# Minibinder design against a GreA/GreB C-terminal domain protein

The target is a transcription elongation factor GreA/GreB C-terminal domain-containing protein from Prolixibacteraceae.

Target sequence: MLVSIVDFNQIMPLVNASGINYSSRHGSIQGVRKKLLAAQIVQPHELPPDVVSMNSVVTLRPVDATVACSIQLVYPTFENVRENRISIFSALGVTLFLGKIGEELSYTNWQGTHRVQILDIPFQPEANGNYVPMKSYE

Starting binder, 84 residues: SVQEQAFDLLLSDASEKIKDKNKKEVKKVIDAFFDEVIKRVKEEDPDFDEDDDDPFDPKKAKKILRRVLKKFQKKHPDLFPLSQ

This is the structural model for those sequences.
Amino acid sequence: MLVSIVDFNQIMPLVNASGINYSSRHGSIQGVRKKLLAAQIVQPHELPPDVVSMNSVVTLRPVDATVACSIQLVYPTFENVRENRISIFSALGVTLFLGKIGEELSYTNWQGTHRVQILDIPFQPEANGNYVPMKSYE
Amino acid sequence: SVQEQAFDLLLSDASEKIKDKNKKEVKKVIDAFFDEVIKRVKEEDPDFDEDDDDPFDPKKAKKILRRVLKKFQKKHPDLFPLSQ
């Protein structure tokens, strides 16, 4: 599992923030922390283009569905679920983070356990030379 | 958050005809769905702040989401088919 040094340095302070233990998303935040600690840190240009990074646009399909949808994995301050901008600290967000094209992933939310498949990454910042942290996507 | 729960519901139960939320007509209906959810949440908890990660009772949220889904299934059966 590979993570860019830019994403590692941006996310780690967020998962270590003092208020985190009182968040309703505590479990997902700890999931992100575990992924970061287990991942090999690489430079952005070394990250394979088939890996979900921060600000990536991800095409995914619920395994029970025939139709895919696209979401963008974003930092919490840019969350806008109506616009398919999904926080890294959501149940879906933590599950997609550092996932690869072709992976079938399982996650649990308030409705129960779900399975989704990553079909494509139409936009990955690293593959497009966008290494700037906290990028706004309008 | 209740908005995340609404998104999760749409992801699992919305029509396969929802291929891309960028289409203006589909987005208009989806926004109306979220607006109705927030309206009902504020009726239950007037202090609710949709702009914060303010907790709302998960059991009440679940009931509201199911009622709003049924309303939109009736109004837009092509976008919100009955789930099995």

All structures here are computed, and every statement about binding is a prediction drawn from a modeled interface, not a measurement.

## 1. S12→R + F34→Y

The S12→R + F34→Y mutant ranks far worse than the starting design, which remains the current lead. Binder S12, in helix 1, hydrogen-bonds to target Q111, while F34, in helix 3, rests against target V81 and R82. Arginine is much larger than serine and might crowd Q111, but the mutant cannot be placed reliably and neither substitution can be singled out.

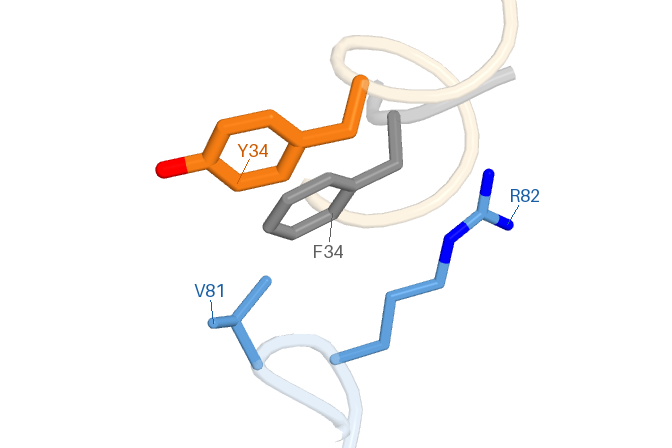
F34→Y overlaid on the earlier pose near target V81 and R82, with the old side chain gray, the new one orange and target residues blue. The close-ups each come from a single predicted structure, whose polar contacts are dashed; the text goes by what most predictions agree on, which may be fewer bonds.

## 2. E4→L + E16→D

With E4→L + E16→D, computed binding drops sharply. In the lead, E4 in helix 1 forms a salt bridge with target R25, and E16 in helix 2 hydrogen-bonds to target T66 and lies against V67. Leucine cannot pair with arginine, and aspartate has less reach than glutamate. Either could matter, and the mutant's pose is too uncertain to tell.

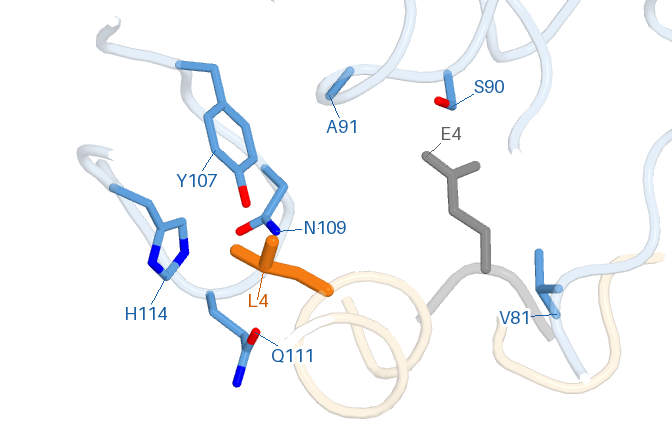
E4→L overlaid on the earlier pose, with target residues including V81, S90 and Y107.

## 3. D8→Q + D53→N

D8→Q + D53→N scores far below the lead and yields no dependable model of the complex. Binder D8, in helix 1, hydrogen-bonds to target N109 and W110, whereas loop residue D53 only grazes target S24. Both substitutions remove a negative charge. D8 has more contacts to lose, making it the likelier cause.

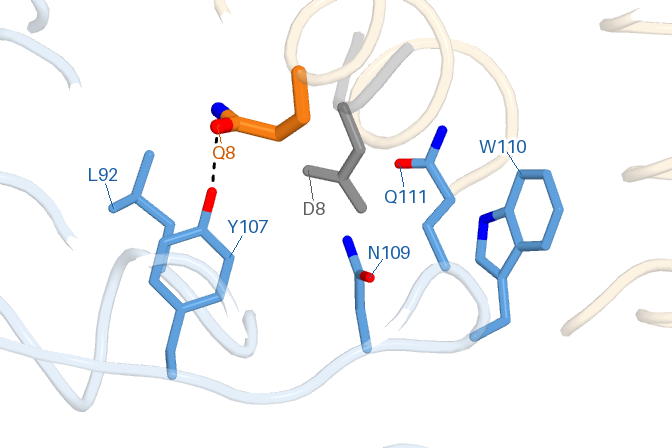
D8→Q with target L92, Y107, N109, W110 and Q111.

## 4. Q3→R + D31→T

Predicted affinity decreases steeply for Q3→R + D31→T. Binder Q3, in helix 1, brushes target V81 and R82, and D31, in helix 3, sits near the like-charged target E83. Threonine should relieve that repulsion, but the pair also makes the binder more positive near R82, which may be unfavorable. No trustworthy pose is available to test the idea.

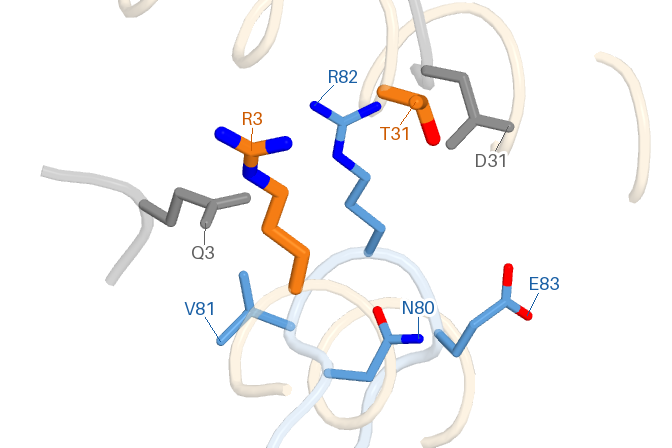
Q3→R and D31→T overlaid on the earlier pose beside target N80, V81, R82 and E83.

## 5. Q5→K

Q5→K alone is predicted to destabilize the complex severely. In the lead, this helix 1 glutamine lies against target W110. Lysine adds a positive charge and cannot accept hydrogen bonds, which may suit that target loop poorly, although the mutant's placement is unresolved.

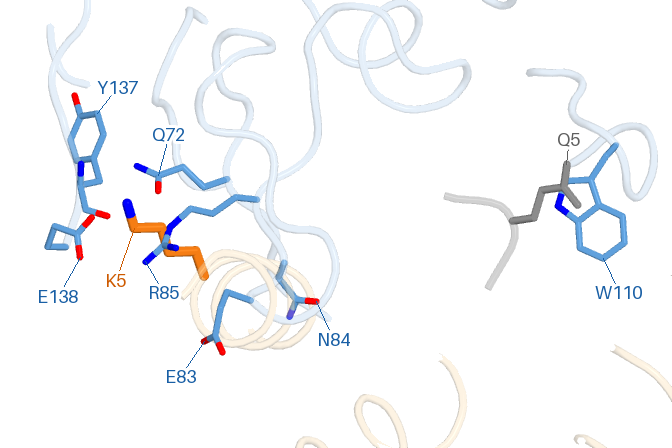
Q5→K overlaid on the earlier pose, with target residues including E83, N84 and W110.

## 6. L11→Y + S12→R

The L11→Y + S12→R mutant also ranks far worse. Binder L11 makes a nonpolar contact with target P62, next to the hydrogen bond from S12 to target Q111. Two larger side chains may keep helix 1 from seating, and the model finds no convincing arrangement. Both mutants with R12 score poorly, but each carries a second substitution.

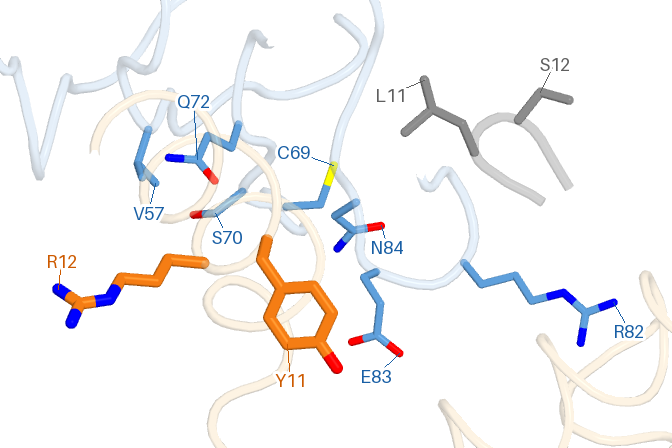
L11→Y and S12→R overlaid on the earlier pose, with target residues including C69, S70 and N84.

## 7. D13→T + F34→Y

Computed binding goes up with D13→T + F34→Y, and this mutant becomes the current lead. Binder D13 only skims target Q111, and T13 has no lasting contact. Y34 lies against target V81 and R82 as phenylalanine did, keeping an aromatic ring while adding a hydroxyl.

These contacts do not explain the gain or assign it to either substitution. Since Y34 is tolerated here, S12→R looks the likelier problem in mutant 1.

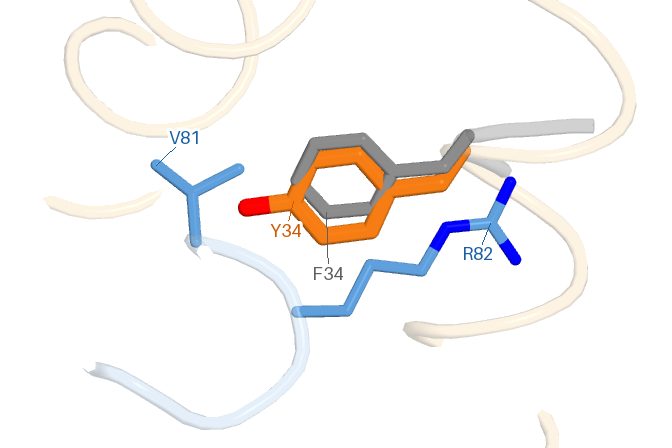
F34→Y beside target V81 and R82.

## 8. Q3→Y + Y34→F

Q3→Y + Y34→F scores far below the new lead, with no reliable pose. It puts a large ring at binder position 3, at the edge of target V81 and R82, and removes the hydroxyl from the ring already there. F34 is compatible with a docked complex in the starting design, so crowding by Y3 is plausible, though the reversion may contribute.

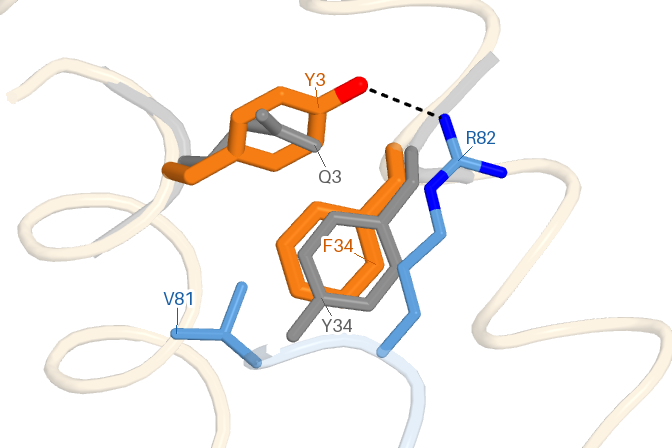
Y34→F and Q3→Y near target V81 and R82.

## 9. D35→Y

For D35→Y, predicted affinity decreases greatly. Binder D35, in helix 3, forms a salt bridge with target R82. Tyrosine is neutral and bulky, and the mutant no longer docks convincingly. As the only substitution, it suggests that R82 needs an acidic partner here.

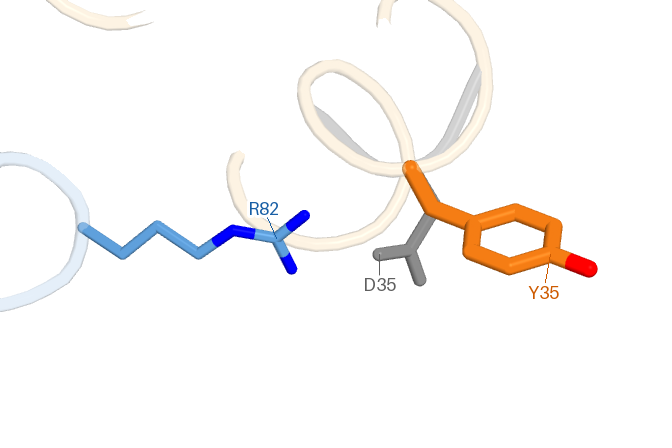
D35→Y overlaid on the earlier pose next to target R82.

## 10. F7→M + S15→K

F7→M + S15→K is predicted to destabilize the complex strongly. The lead's F7, in helix 1, nestles among target I71, V81, I86 and L92, while loop residue S15 just reaches target V67. Flexible methionine may fill that hydrophobic patch less well than a flat ring. The pose is uncertain, however, and K15 could share the blame.

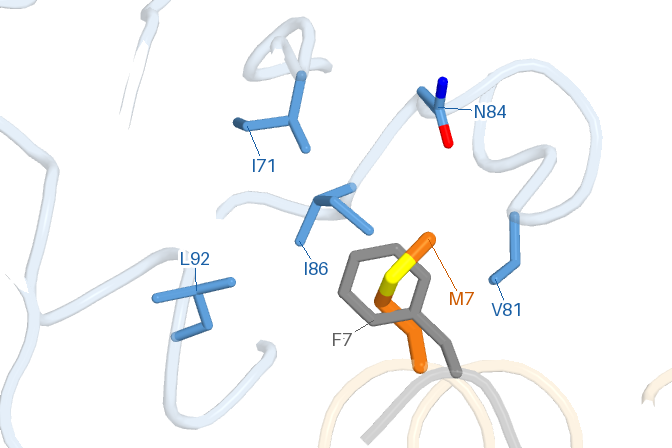
F7→M among target I71, V81, N84, I86 and L92.

## 11. L11→D

Computed binding falls a long way with L11→D. Binder L11 sits against target L60 and P62, and the mutant has no credible docked structure. Burying a carboxylate against nonpolar side chains costs it its water without supplying a partner, a likely reason for the loss.

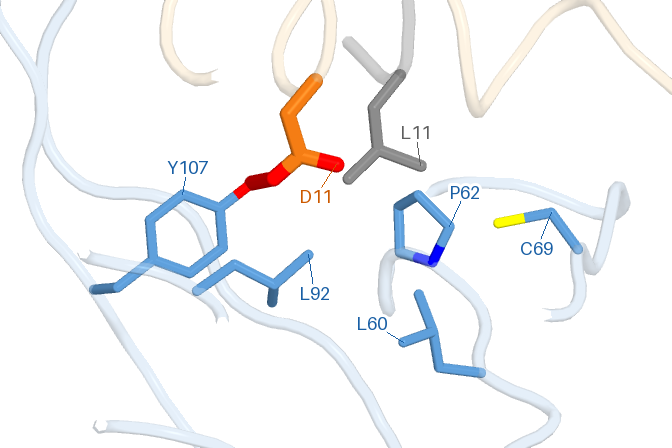
L11→D with target L60, P62, C69, L92 and Y107.

## 12. D8→H

D8→H ranks worse than the lead. Binder D8 lies against target N109 and W110 and hydrogen-bonds to both. H8 instead contacts target L92 and Y107, with a hydrogen bond to Y107. The new interactions apparently do not make up for those of the small, acidic side chain.

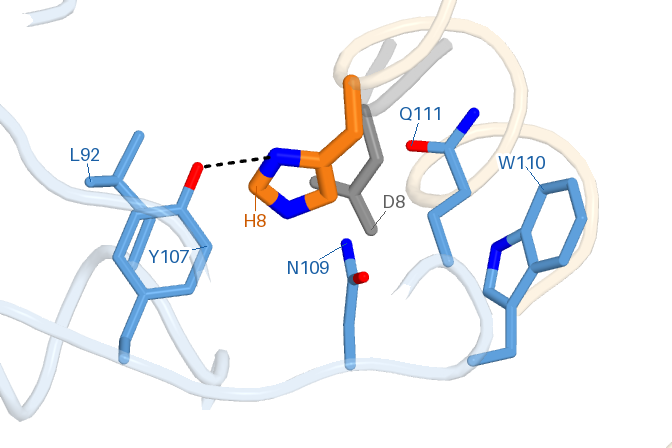
D8→H with target L92, Y107, N109, W110 and Q111.

## 13. E4→L + D8→K

The E4→L + D8→K mutant scores far below the lead and cannot be positioned with confidence. L4 avoids the like charge of target E79 but gives up the salt bridge to target R25. K8 reverses the charge facing target N109 and W110. Both positions have featured in earlier losses, so either substitution could be responsible.

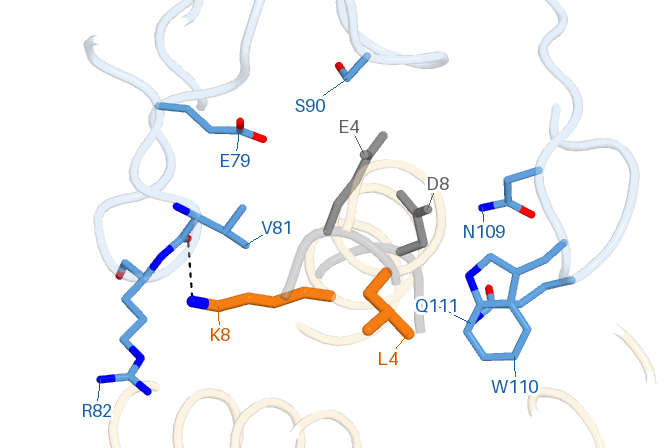
D8→K and E4→L with target residues including E79, S90, N109 and W110.

## 14. S15→K + K17→A

S15→K + K17→A ranks far worse, and its pose is unsettled. Binder S15, in a loop, and K17, in helix 2, make only glancing contact with target V67, which hardly explains so large a drop. K15 also appears in mutant 10, a further reason not to pin that result on F7→M alone.

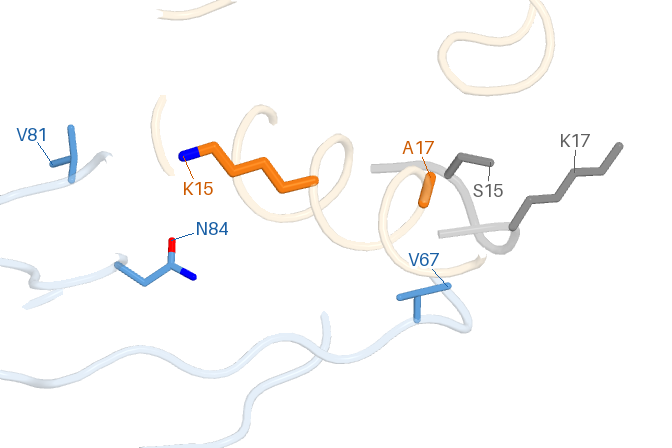
K17→A and S15→K overlaid on the earlier pose near target V67, V81 and N84.

## 15. Q5→E

Predicted affinity increases with Q5→E, which joins T13 and Y34 in the current lead. Where Q5 simply leans on target W110, E5 lies against N109 and W110 and hydrogen-bonds to N109, Q111 and the W110 backbone. Its own backbone also bonds to Q111. A carboxylate is a strong hydrogen-bond acceptor, which could explain why glutamate suits this loop and lysine does not.

The neighbors adjust as well. Binder D8 trades its contacts with target W110 for packing and a hydrogen bond with Y107. E4 settles against target E79, and S12 loses its bond to Q111.

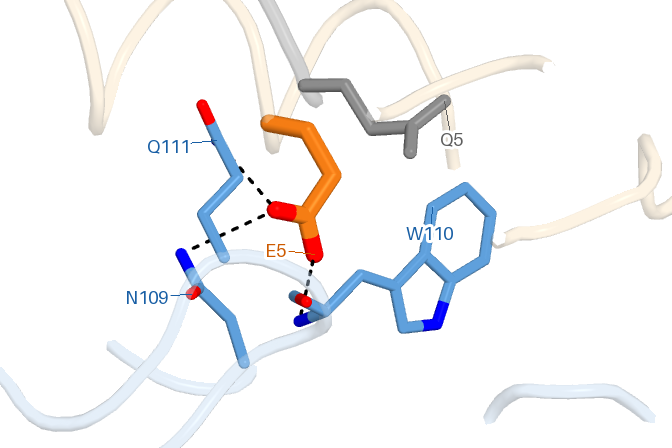
Q5→E beside target N109, W110 and Q111.

## 16. E4→D + E5→A

E4→D + E5→A sends computed binding sharply down. Binder D4 retains the salt bridge to target R25 and stays near the charge of E79, but no longer nestles against E79 and S90. A5 still touches target W110 yet has none of the hydrogen bonds of E5. Binder D31 also loses a backbone bond to target R82. The lost network at position 5 is the likeliest cause, though shortening E4 may add to it.

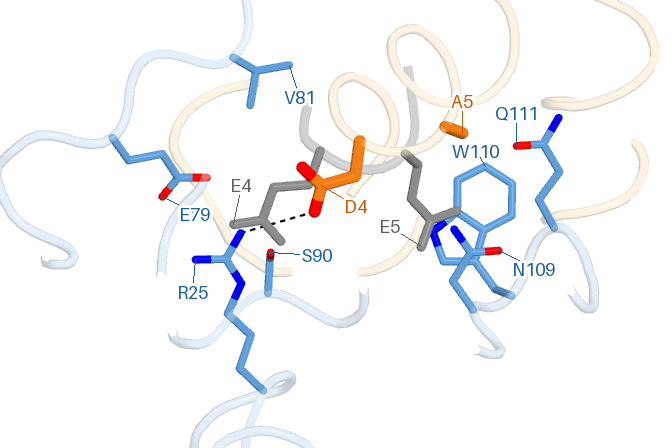
E4→D and E5→A with target residues including R25, E79, N109, W110 and Q111.

## 17. D35→Q + F56→L

D35→Q + F56→L scores far below the lead, leaving no reliable binding geometry. Glutamine is polar but lacks the charge that pairs D35 with target R82. Binder F56, in a loop, makes only marginal contact with target W110. Together with D35→Y, this points to the salt bridge, although an effect of L56 cannot be excluded.

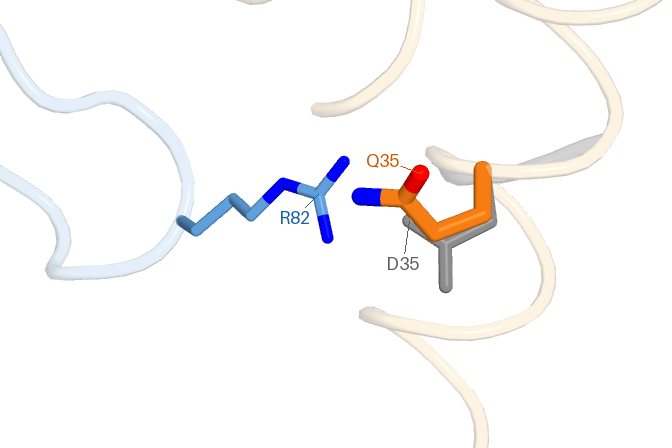
D35→Q overlaid on the earlier pose next to target R82.

## 18. P55→G + L82→K

P55→G + L82→K is predicted to stabilize the complex, and both substitutions pass into the current lead. Neither binder loop residue has a persistent target contact beforehand. Afterward, G55 grazes target S24, K82 remains out of contact, and binder K62 comes to rest on target W110. Glycine may let the loop relax and lysine may suit an exposed site, but the contacts reveal no clear cause.

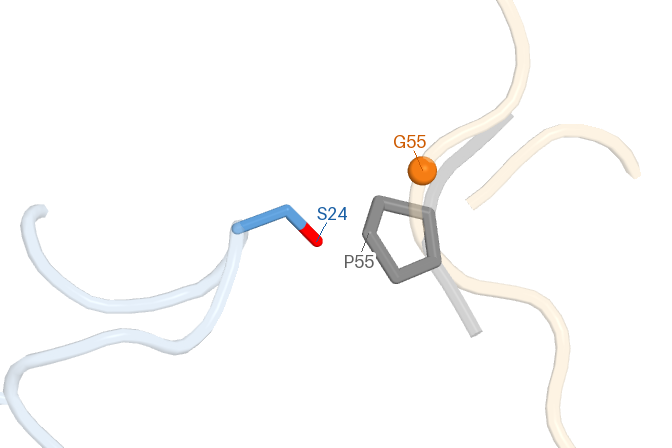
P55→G near target S24.

## 19. E5→D + A14→G

The E5→D + A14→G mutant ranks far worse than the lead. Binder D5 touches and hydrogen-bonds to target W110 but loses N109 and Q111. Loop residue A14 brushes target V67, a contact G14 lacks.

Elsewhere, binder L9 and L65 gain contact with target W110, and S12 bonds to Q111 again. Meanwhile F7 leaves target N84 and L92, and D8 loses its bond to Y107. Aspartate seems too short to do glutamate's job, though glycine's flexibility may also unsettle the neighboring helix.

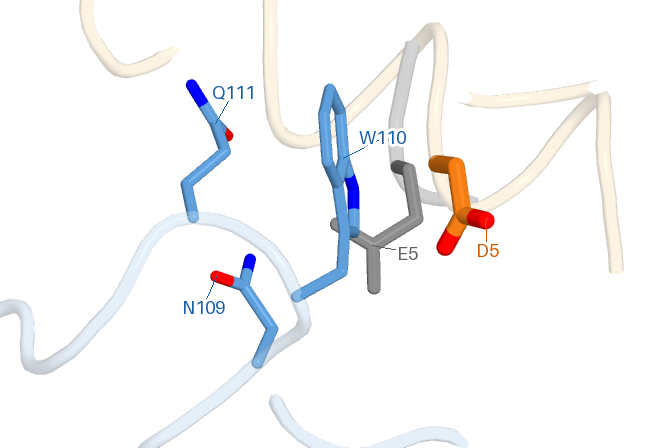
E5→D beside target N109, W110 and Q111.

## The resulting design

The best design is mutant 18, which carries Q5→E + D13→T + F34→Y + P55→G + L82→K. It ranks far better than the start and has a confidently predicted interface.

Final sequence: SVQEEAFDLLLSTASEKIKDKNKKEVKKVIDAFYDEVIKRVKEEDPDFDEDDDDGFDPKKAKKILRRVLKKFQKKHPDLFPKSQ

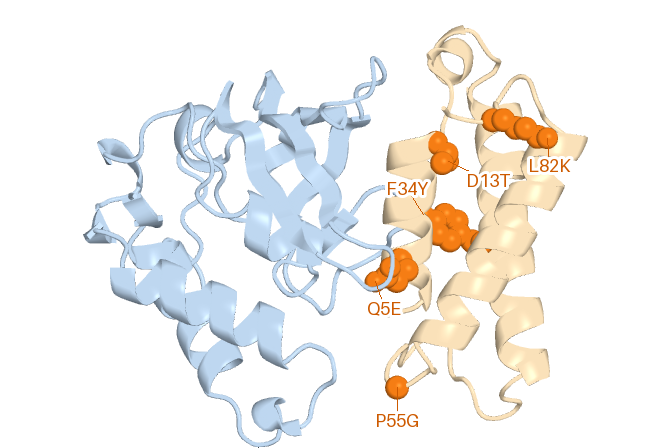
The whole final complex, with the target pale blue, the binder pale orange and side chains that differ from the start as orange spheres.

## What this target wants from a binder

On helix 1, the predictions favor acidic side chains flanking a hydrophobic center. Binder E4 pairs with target R25, E5 reaches across target N109, W110 and Q111, and D8 bonds to Y107 and N109. Glutamate at position 5 is the only gain traced to a single substitution. Binder F7 fills the patch around target I71, V81, I86 and L92, while L11 supplies a nonpolar side chain for L60, P62 and C69.

On helix 3, the models favor acids at D31 and D35 for target R82, an aromatic Y34 against V81 and R82, and a basic K27 for target E83. Binder D54 bonds to target S24. In helix 4, P58, A61 and K62 cover target W110, and L65 meets Q111. Of these, K27, D54 and the helix 4 residues are untested by substitution.

The clearest things to avoid, according to the predictions, are lysine at binder position 5, histidine at 8, aspartate at 11 and tyrosine at 35. Shortening E4 or E5, introducing large side chains at 3 or 12, and placing lysine at 15 also look unfavorable, but that evidence comes only from paired substitutions.